# Recognition of an RNA polymerase sigma subunit by a helical minibinder

The target was an RNA polymerase sigma subunit from Eubacteriales, or possibly a single domain of one. Its binding site was largely helical, combining a hydrophobic patch with a stretch rich in arginine and lysine.

The target sequence was: METDVELIRKWKDGDEDAFDAMYQRYKQTAMRTAWLLCHNLADSEDIVQETFVQCYFHIRELKDENRFRPWMLKCLVRTGWKLMKKQKKEMPEEQMELHLEREKYLETTFSGKTAGEPLEEAIAREFSGELTKAIRRLSEKHRLVIVLYYYDELSVHEIAKITGCLEGTVKSRLHFARRQLKKMLSDAGEEETGRVIYERG

The starting minibinder, 76 residues long, was: MSIKEILIRLYEREKNPGNRRLLLGLIGFPDDNEELAELFVEGKLDEEDKRRFIEEAIEEKGFENEEEVFDFYFNR

Co-folded model of the target and the binder:
Amino acid sequence: METDVELIRKWKDGDEDAFDAMYQRYKQTAMRTAWLLCHNLADSEDIVQETFVQCYFHIRELKDENRFRPWMLKCLVRTGWKLMKKQKKEMPEEQMELHLEREKYLETTFSGKTAGEPLEEAIAREFSGELTKAIRRLSEKHRLVIVLYYYDELSVHEIAKITGCLEGTVKSRLHFARRQLKKMLSDAGEEETGRVIYERG
Amino acid sequence: MSIKEILIRLYEREKNPGNRRLLLGLIGFPDDNEELAELFVEGKLDEEDKRRFIEEAIEEKGFENEEEVFDFYFNR
């Protein structure tokens, strides 16, 4: 199995099979992260697709080929922000002819290869428990740092760079998010243990 | 059952590596709010975190407003 570095070097030289190999290697990681962040299956698929389009056109900007994973995740987070900002402000009718080149590329490269319902269903099944429900109830800012830190195993420093926040901000968000999760899980666990709550009916 | 006991039971049943890492992080995380209170008093919480901290303090300790929450933690 070729290393990321070997594949990325071939990819930079125009090897489309090397790009496809990297896509296949990372598509599940990307989909998992997108799904945990947005809890919206259609948006997750769009985020992953656009992320790899961004990676494809910008791979030569990645100087340290050992750092593809955090670099790809930065693209994913930034793509997610763009899509959510667009949806809040306007309907997604801004699909102008300005994106025609990108749409043609997507059609050519990802036709029949979309991270679709089967991958989505597997992820949803794997993350259906009380912990995942608690993560979805976090605010967007807190969910982001929790997912990047614990599921993507990024350092506070890497998260700060991805999010454009100070490390102190990342630390405080992690602290508050952990506190919120413990509270949510404490409430759920009390009811799961079968503690009798006397009902008067 | 304490929150730590609940988290340990969840951890023992959990198979997903990411979920396990988060549960371990929560198990090792202090139950008190001293660190968060310090960040609040020092003005280092962003507006969303500050608002939620105040809301929780009001709910848990019966404060009426932000000034009461600040005065309590500032004067400790």
């Amino acid at each position: 199995m070729e290393t990321d570095v070997e594949l990325i070097r071939k990819w930079k030289d125009g090897d489309e099979d090397a790009f496809d190999a990297m896509y296949q290697r990372y598509k599940q990681t990307a989909m998992r992260t997108a799904w945990l962040l947005c809890h919206n299956l259609a948006d997750s698929e769009d985020i992953v697709q656009e992320t790899f389009v961004q990676c494809y056109f910008h791979i030569r900007e990645l100087k340290d080929e050992n750092r593809f994973r955090p670099w790809m995740l930065k693209c994913l987070v930034r793509t997610g922000w763009k899509l959510m900002k667009k949806q809040k402000k306007e309907m997604p009718e801004e699909q102008m002819e300005l994106h025609l080149e990108r749409e043609k590329y997507l059609e050519t490269t990802f036709s029949g290869k979309t991270a679709g319902e089967p991958l989505e269903e597997a992820i949803a099944r794997e993350f259906s428990g009380e912990l995942t429900k608690a993560i979805r109830r976090l605010s967007e800012k807190h969910r982001l740092v929790i997912v990047l830190y614990y599921y993507d195993e990024l350092s506070v420093h890497e998260i700060a760079k991805i999010t454009g926040c100070l490390e102190g901000t990342v630390k405080s968000r992690l602290h508050f998010a952990r506190r919120q999760l413990k509270k949510m899980l404490s409430d759920a666990g009390e009811e799961e243990t079968g503690r009798v709550i006397y009902e008067r009916g | 059952m304490s929150i730590k006991e609940i988290l340990i039971r969840l951890y023992e049943r959990e198979k997903n590596p990411g979920n396990r890492r988060l549960l371990l992080g929560l198990i090792g995380f202090p139950d008190d709010n001293e660190e968060l209170a310090e960040l609040f008093v020092e003005g280092k919480l962003d507006e969303e975190d500050k608002r939620r901290f105040i809301e929780e303090a009001i709910e848990e300790k019966g404060f009426e407003n932000e000034e009461e929450v600040f005065d309590f933690y500032f004067n400790r």

All structures and effects on binding described here came from a structure prediction model, and none from a laboratory experiment. Each variant was made from, and compared with, the best design up to that point, called the parent.

## 1. N19A/F29H/R52L

In the starting binder, Asn19 lay against target Phe127, Leu131 and Tyr151, hydrogen bonding to the tyrosine. Binder Phe29 touched target His175, Arg178, Arg179 and Lys182, and binder Arg52 rested on target Phe176. With all three substituted, the complex was predicted to form more readily, and this variant became the parent.

Ala19 retained only Tyr151, His29 retained only Arg178, and Leu52 stayed on Phe176. These reduced contacts did not explain the gain, nor could it be assigned to one substitution.

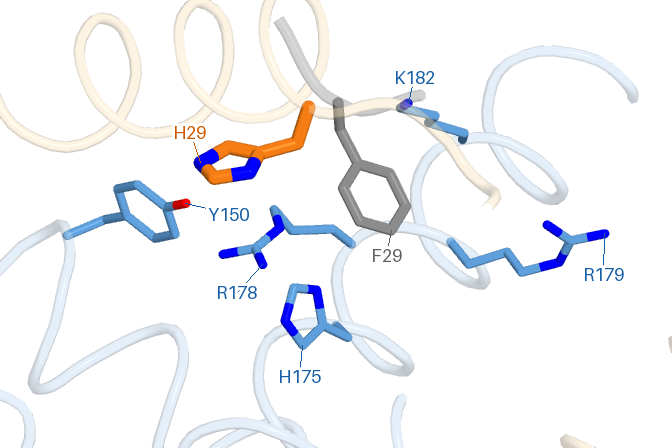
F29H is shown near target His175, Arg178, Arg179 and Lys182, with the old side chain gray, the new one orange and target residues blue. Here and below, any dashes link polar atoms that lie close in one sampled model; the description keeps to bonds found in a majority of the models.

## 2. N33D

Asn33, in the binder's third helix, only grazed target His175. The N33D variant was predicted to bind about as tightly as the parent, which was retained.

Asp33 formed a salt bridge with target Arg179. The attraction may have done little more than repay the cost of drawing both charges away from water.

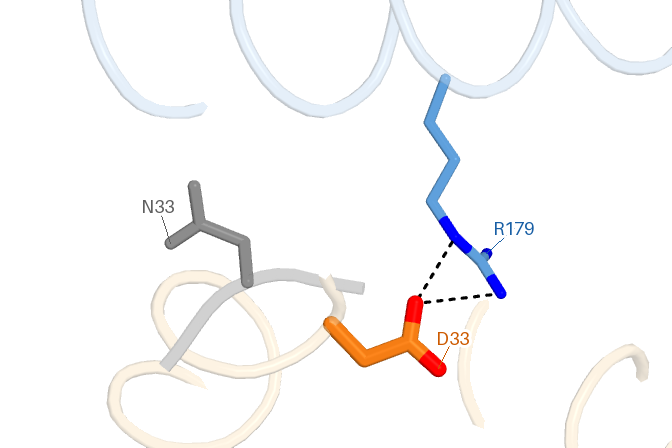
N33D is shown with target Arg179, the old binder laid onto the new pose.

## 3. L7F/K44Q/D46T

Binder Leu7 brushed target Lys182 and Leu185, binder Lys44 brushed target Thr169, and binder Asp46 formed a salt bridge with target Arg173. After these substitutions, the parent remained by far the better predicted binder.

Phe7 settled against Lys182 and Leu185, but binder Ile3 lost its packing on both. Gln44 and Thr46 made only glancing contacts. Crowding along the first helix or loss of the Arg173 bridge could have been responsible.

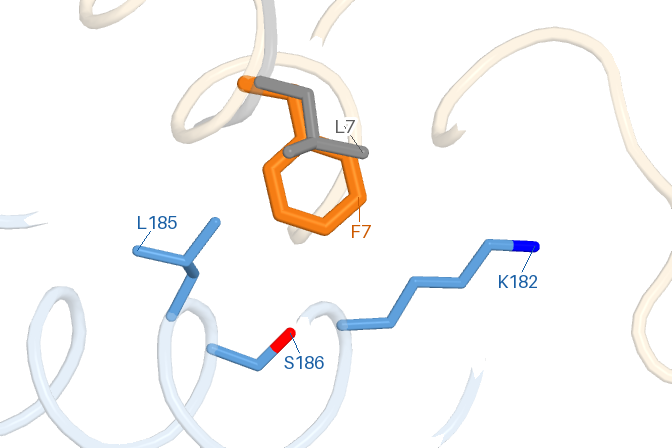
L7F is shown with target Lys182, Leu185 and Ser186.

## 4. L45R

Leu45, in the loop before the binder's fourth helix, made marginal contact with target Ser172. With arginine there, the complex was expected to form about as readily, and the parent was kept.

Arg45 lay against target Gly168, and binder Asp46 gained a salt bridge with target Lys141. The added contacts apparently brought no net advantage.

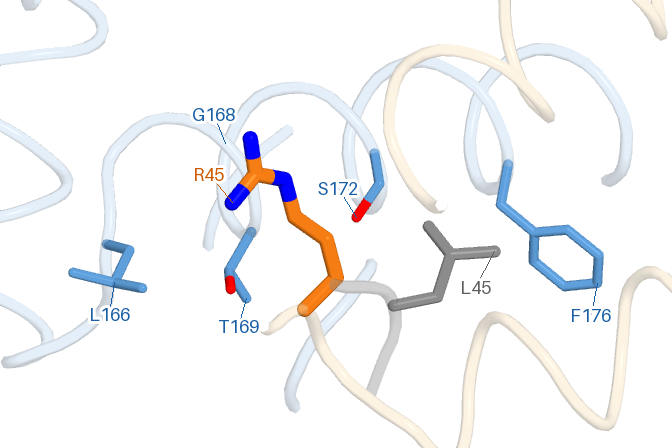
L45R is shown with target Leu166, Gly168, Thr169, Ser172 and Phe176.

## 5. L45I

The same leucine, at the edge of contact with target Ser172, was exchanged for its isomer isoleucine. The parent was roughly matched as a predicted binder and stayed in place.

Ile45 had no consistent contact with the target, suggesting that leucine's light touch had contributed little.

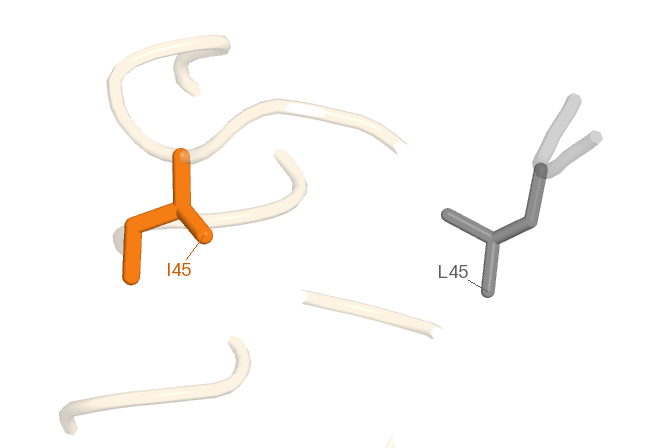
L45I is shown with the old binder laid onto the new pose and no target residue near enough to draw.

## 6. L26R

Leu26, in the binder's second helix, packed against target Arg178, Leu181 and Lys182, and its backbone hydrogen bonded to that lysine. The L26R variant was predicted to bind far less tightly than the parent and was discarded.

No reliable bound arrangement emerged. Arginine probably both spoiled the nonpolar packing and placed a positive charge between two others.

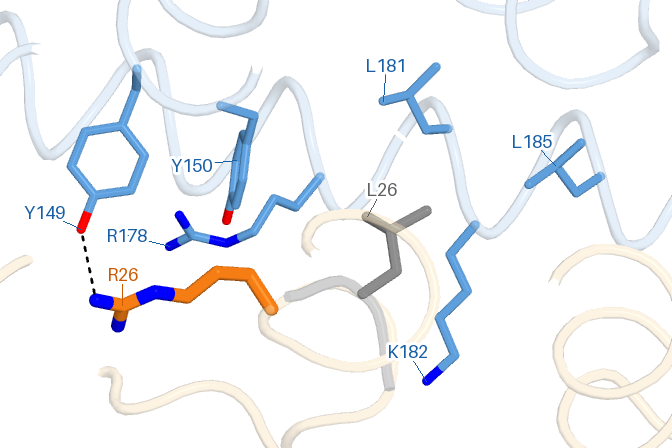
L26R is shown with target Tyr150, Arg178, Leu181, Lys182 and Leu185.

## 7. I6T/A19I/L23M

Binder Ile6 skimmed target Leu185, Ser186 and Gly189, while binder Ala19 and Leu23 rested on target Tyr151 and Leu131, respectively. Once all three were replaced, the parent was computed to be much the better binder and was retained.

Thr6 had no lasting contact, Ile19 stayed on Tyr151, and Met23 only grazed target Phe127 and Leu131. Looser hydrophobic packing or excess bulk at position 19 may have contributed, but their effects could not be separated.

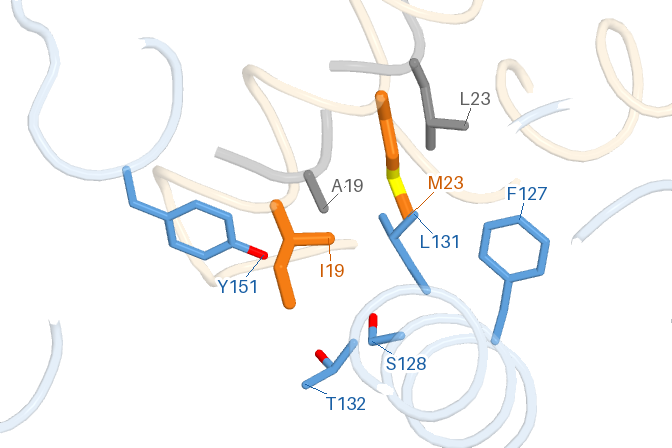
A19I and L23M are shown with target Phe127, Leu131 and Tyr151.

## 8. L22E

Leu22, in the binder's second helix, sat among target Leu131, Ile135, Ile146, Tyr150 and Leu181. With glutamate in its place, the complex was predicted to form far less readily, and the parent stood.

The variant could not be placed on the target with confidence. The likely cause was the cost of burying a carboxylate in a hydrophobic pocket with no compensating charge.

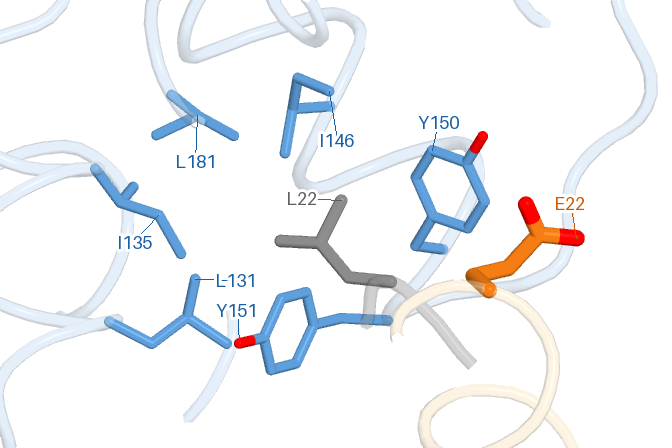
L22E, laid onto the earlier design's pose, is shown among target Leu131, Ile135, Ile146, Tyr150, Tyr151 and Leu181.

## 9. L52R

Binder Leu52, lying against target Phe176, was returned to the original arginine. The variant was modelled as binding about as tightly as the parent, so leucine was kept.

Arg52 preserved the Phe176 contact, plausibly through its aliphatic stem, and hydrogen bonded to target His142. The gain in variant 1 therefore probably owed more to N19A, F29H or both.

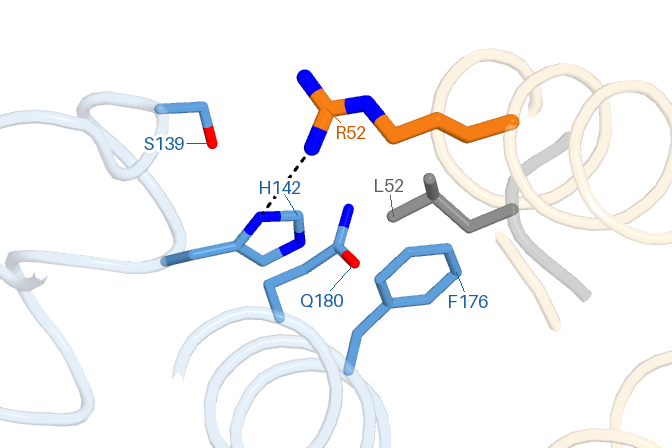
L52R is shown with target Ser139, His142, Phe176 and Gln180.

## 10. L45M

Binder Leu45, with its faint contact to target Ser172, was changed to methionine. The parent was outperformed in predicted binding, and this variant succeeded it.

Met45 packed against target Phe176. In addition, the backbone of binder Lys44 hydrogen bonded to target Thr169, and binder Glu59 paired with target Arg179. Methionine's flexible, unbranched, nonpolar chain seemingly reached an aromatic surface that leucine, isoleucine and arginine had not engaged.

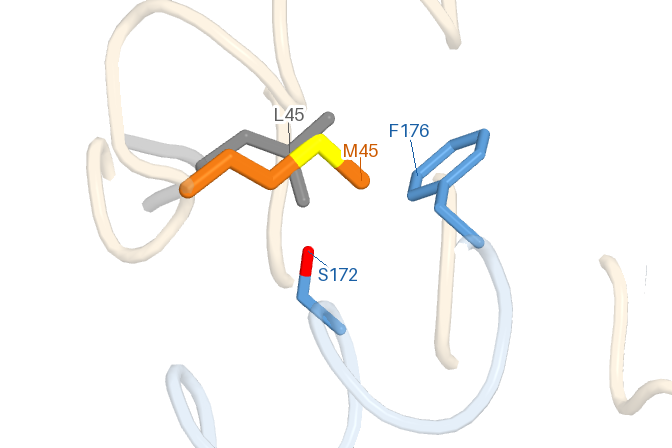
L45M is shown with target Ser172 and Phe176.

## 11. G28D

Gly28, in the binder's second helix, had no persistent contact with the target. With aspartate there, the complex was predicted to form more readily, and the variant became the parent.

Asp28 had no persistent partner either, so direct contacts did not explain the result. Longer-range attraction to the basic site or a less flexible backbone might have helped.

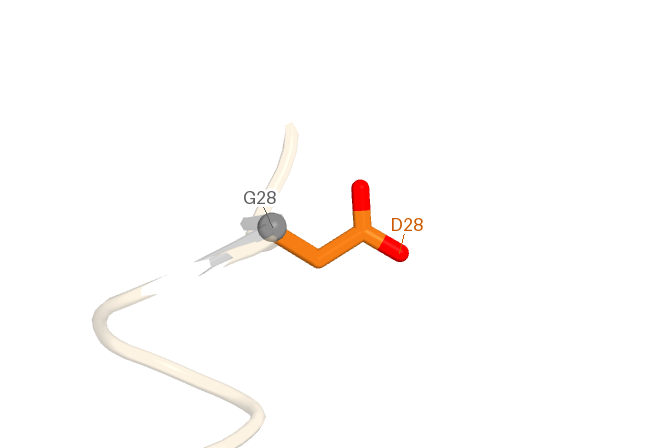
G28D is shown with no target residue close enough to draw.

## 12. D31E/L39F/L52Q

Binder Asp31 hydrogen bonded to target His175, binder Leu39 lay on target Gly168 and Ser172, and binder Leu52 touched target Phe176 and Gln180. The triple variant was predicted to bind far less tightly than the parent and was set aside.

Glu31 paired instead with target Arg179, and Phe39 shifted to target Lys171. Gln52 kept Phe176 and hydrogen bonded to Gln180. Binder Glu48 and Asp49 both lost contacts, perhaps because the bulky phenylalanine displaced this part of the interface, although no substitution was tested alone.

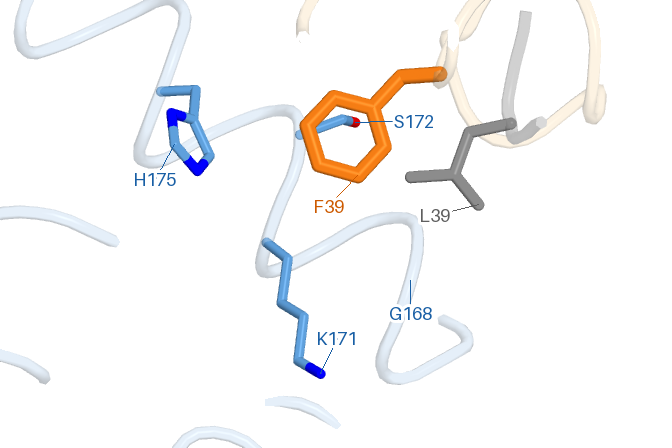
L39F is shown with target Gly168, Lys171, Ser172 and His175.

## 13. M45L

Binder Met45, resting on target Phe176, was changed back to leucine. After this reversal, the parent remained the better predicted binder, and methionine was retained.

Leu45 again only brushed target Ser172, and the backbone hydrogen bond from binder Lys44 to target Thr169 disappeared. This mirrored variant 10 and supported the inference that methionine helped seat the loop.

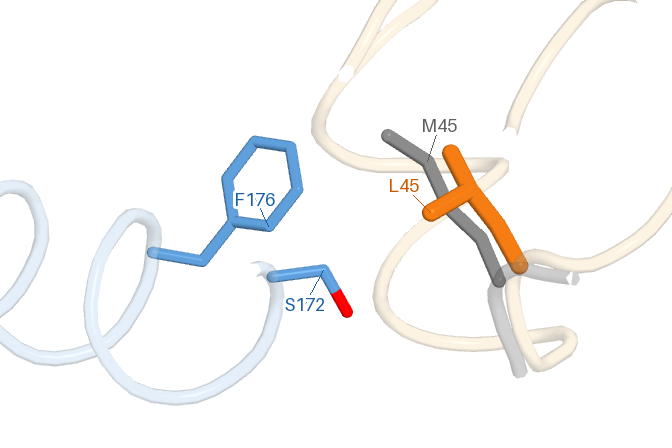
M45L is shown with target Ser172 and Phe176.

## 14. D46S

Asp46, in the same binder loop, formed a salt bridge with target Arg173. With serine substituted, the complex was expected to form far less readily, and the parent was kept.

Ser46 scarcely reached target Thr169 and Arg173, and binder Glu48 lost its contacts with target Ser139 and His142. The charged pair probably anchored this region, and its removal by D46T might also have sufficed to explain variant 3.

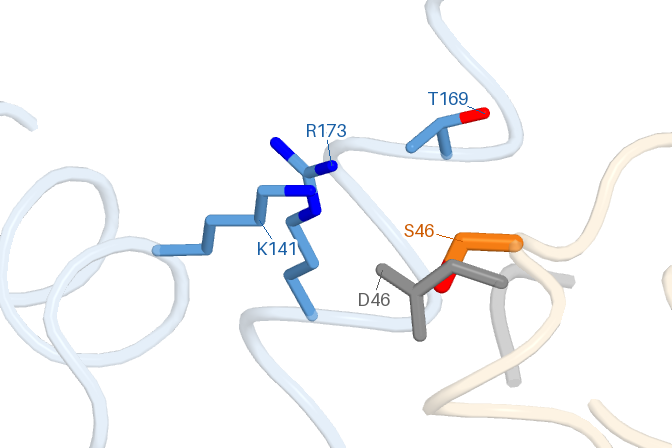
D46S is shown with target Lys141, Thr169 and Arg173.

## 15. I3Y

Ile3, in the binder's first helix, lay against target Lys182, Leu185 and Ser186. The I3Y variant was computed to bind about as tightly as the parent and was not carried forward.

Tyr3 only grazed Lys182 and Ser186, while binder Leu7 moved its packing from Lys182 to Leu185. That neighbor may have covered the surface isoleucine vacated.

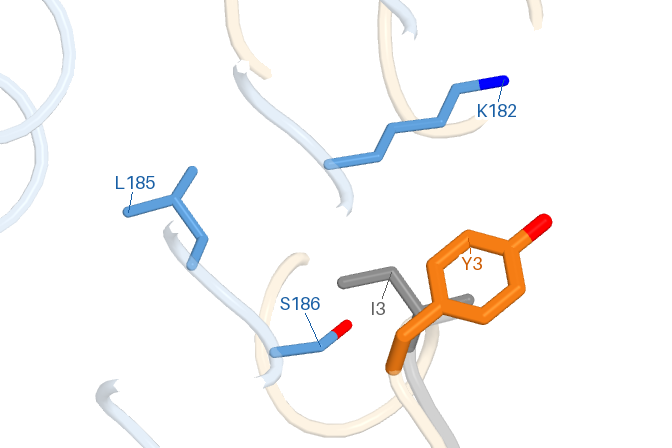
I3Y is shown with target Lys182, Leu185 and Ser186.

## 16. N16G

Asn16, in a binder loop, hydrogen bonded to target Glu126 and touched target Phe127. After its replacement by glycine, the parent was approximately matched in predicted binding and was retained.

Gly16 kept only a faint contact with Glu126. Either the lost interactions were worth little, or a new salt bridge between binder Asp31 and target Arg178 helped offset them.

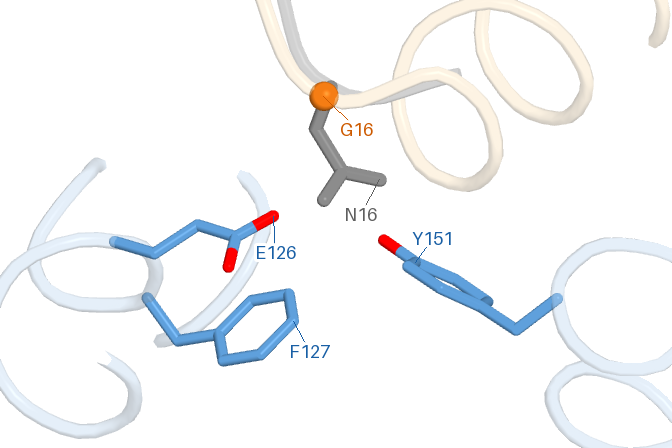
N16G is shown with target Glu126, Phe127 and Tyr151.

## 17. D49V/L52G/E60W

In the binder's fourth helix, Asp49 hydrogen bonded to target His142, Ser172 and the backbone of Arg173. Binder Leu52 touched target Phe176 and Gln180, and binder Glu60 paired with target Arg179. The variant replacing all three was predicted to bind far less tightly than the parent and was rejected.

Val49 lay against target Thr169 and Ser172 without those hydrogen bonds, Gly52 hardly reached Phe176, and Trp60 rested on Arg179 without a salt bridge. Binder Met45 also lost Phe176. Any of these losses, or weakening of the helix by glycine, could have contributed.

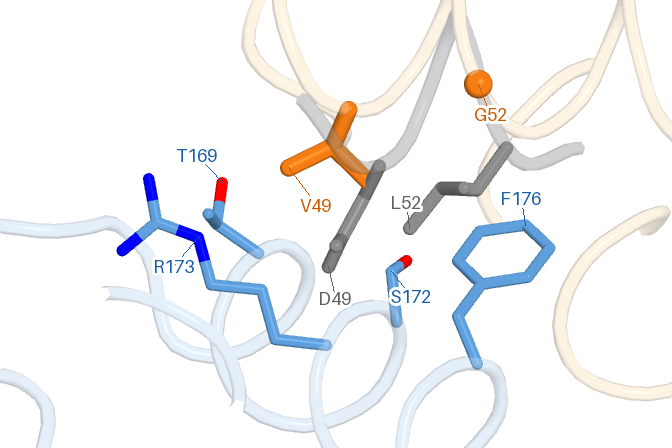
D49V and L52G are shown with target Thr169, Ser172, Arg173 and Phe176, the old binder laid onto the new pose.

## The resulting design and the target's preferences

The best design was variant 11, which carried N19A/G28D/F29H/L45M/R52L. It was predicted to bind far better than the starting design, and its interface was modelled with confidence.

Its sequence was: MSIKEILIRLYEREKNPGARRLLLGLIDHPDDNEELAELFVEGKMDEEDKRLFIEEAIEEKGFENEEEVFDFYFNR

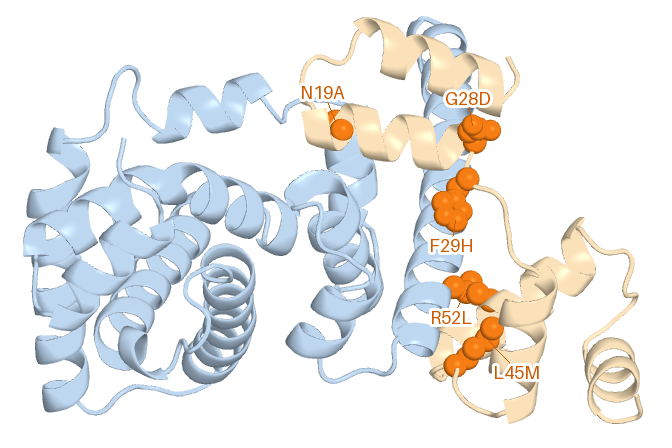
The whole final complex is shown with the target pale blue, the binder pale orange and the side chains that differ from the start as orange spheres.

The predictions favored a nonpolar face on the binder's second helix, with Leu22 in the pocket around target Ile135 and Ile146 and Leu26 beside target Leu181. Further along, they favored methionine at binder position 45 against target Phe176, and aspartate at position 46 opposite target Arg173. Aspartate at position 28 also helped, without an evident partner, whereas Ala19 and His29 were supported only as part of a combined change.

The hydrogen bonds of binder Asp49 and the glutamates facing target Arg179 appeared worth preserving, though their individual contributions were not isolated. Binder positions 3, 16, 33 and 52 tolerated the single substitutions tried, and an extra salt bridge was no guarantee of improvement.

The predictions most clearly disfavored glutamate at position 22, arginine at position 26 and removal of the carboxylate at position 46. With less certainty, because each came with other substitutions, they also argued against added bulk at positions 7, 19 and 39.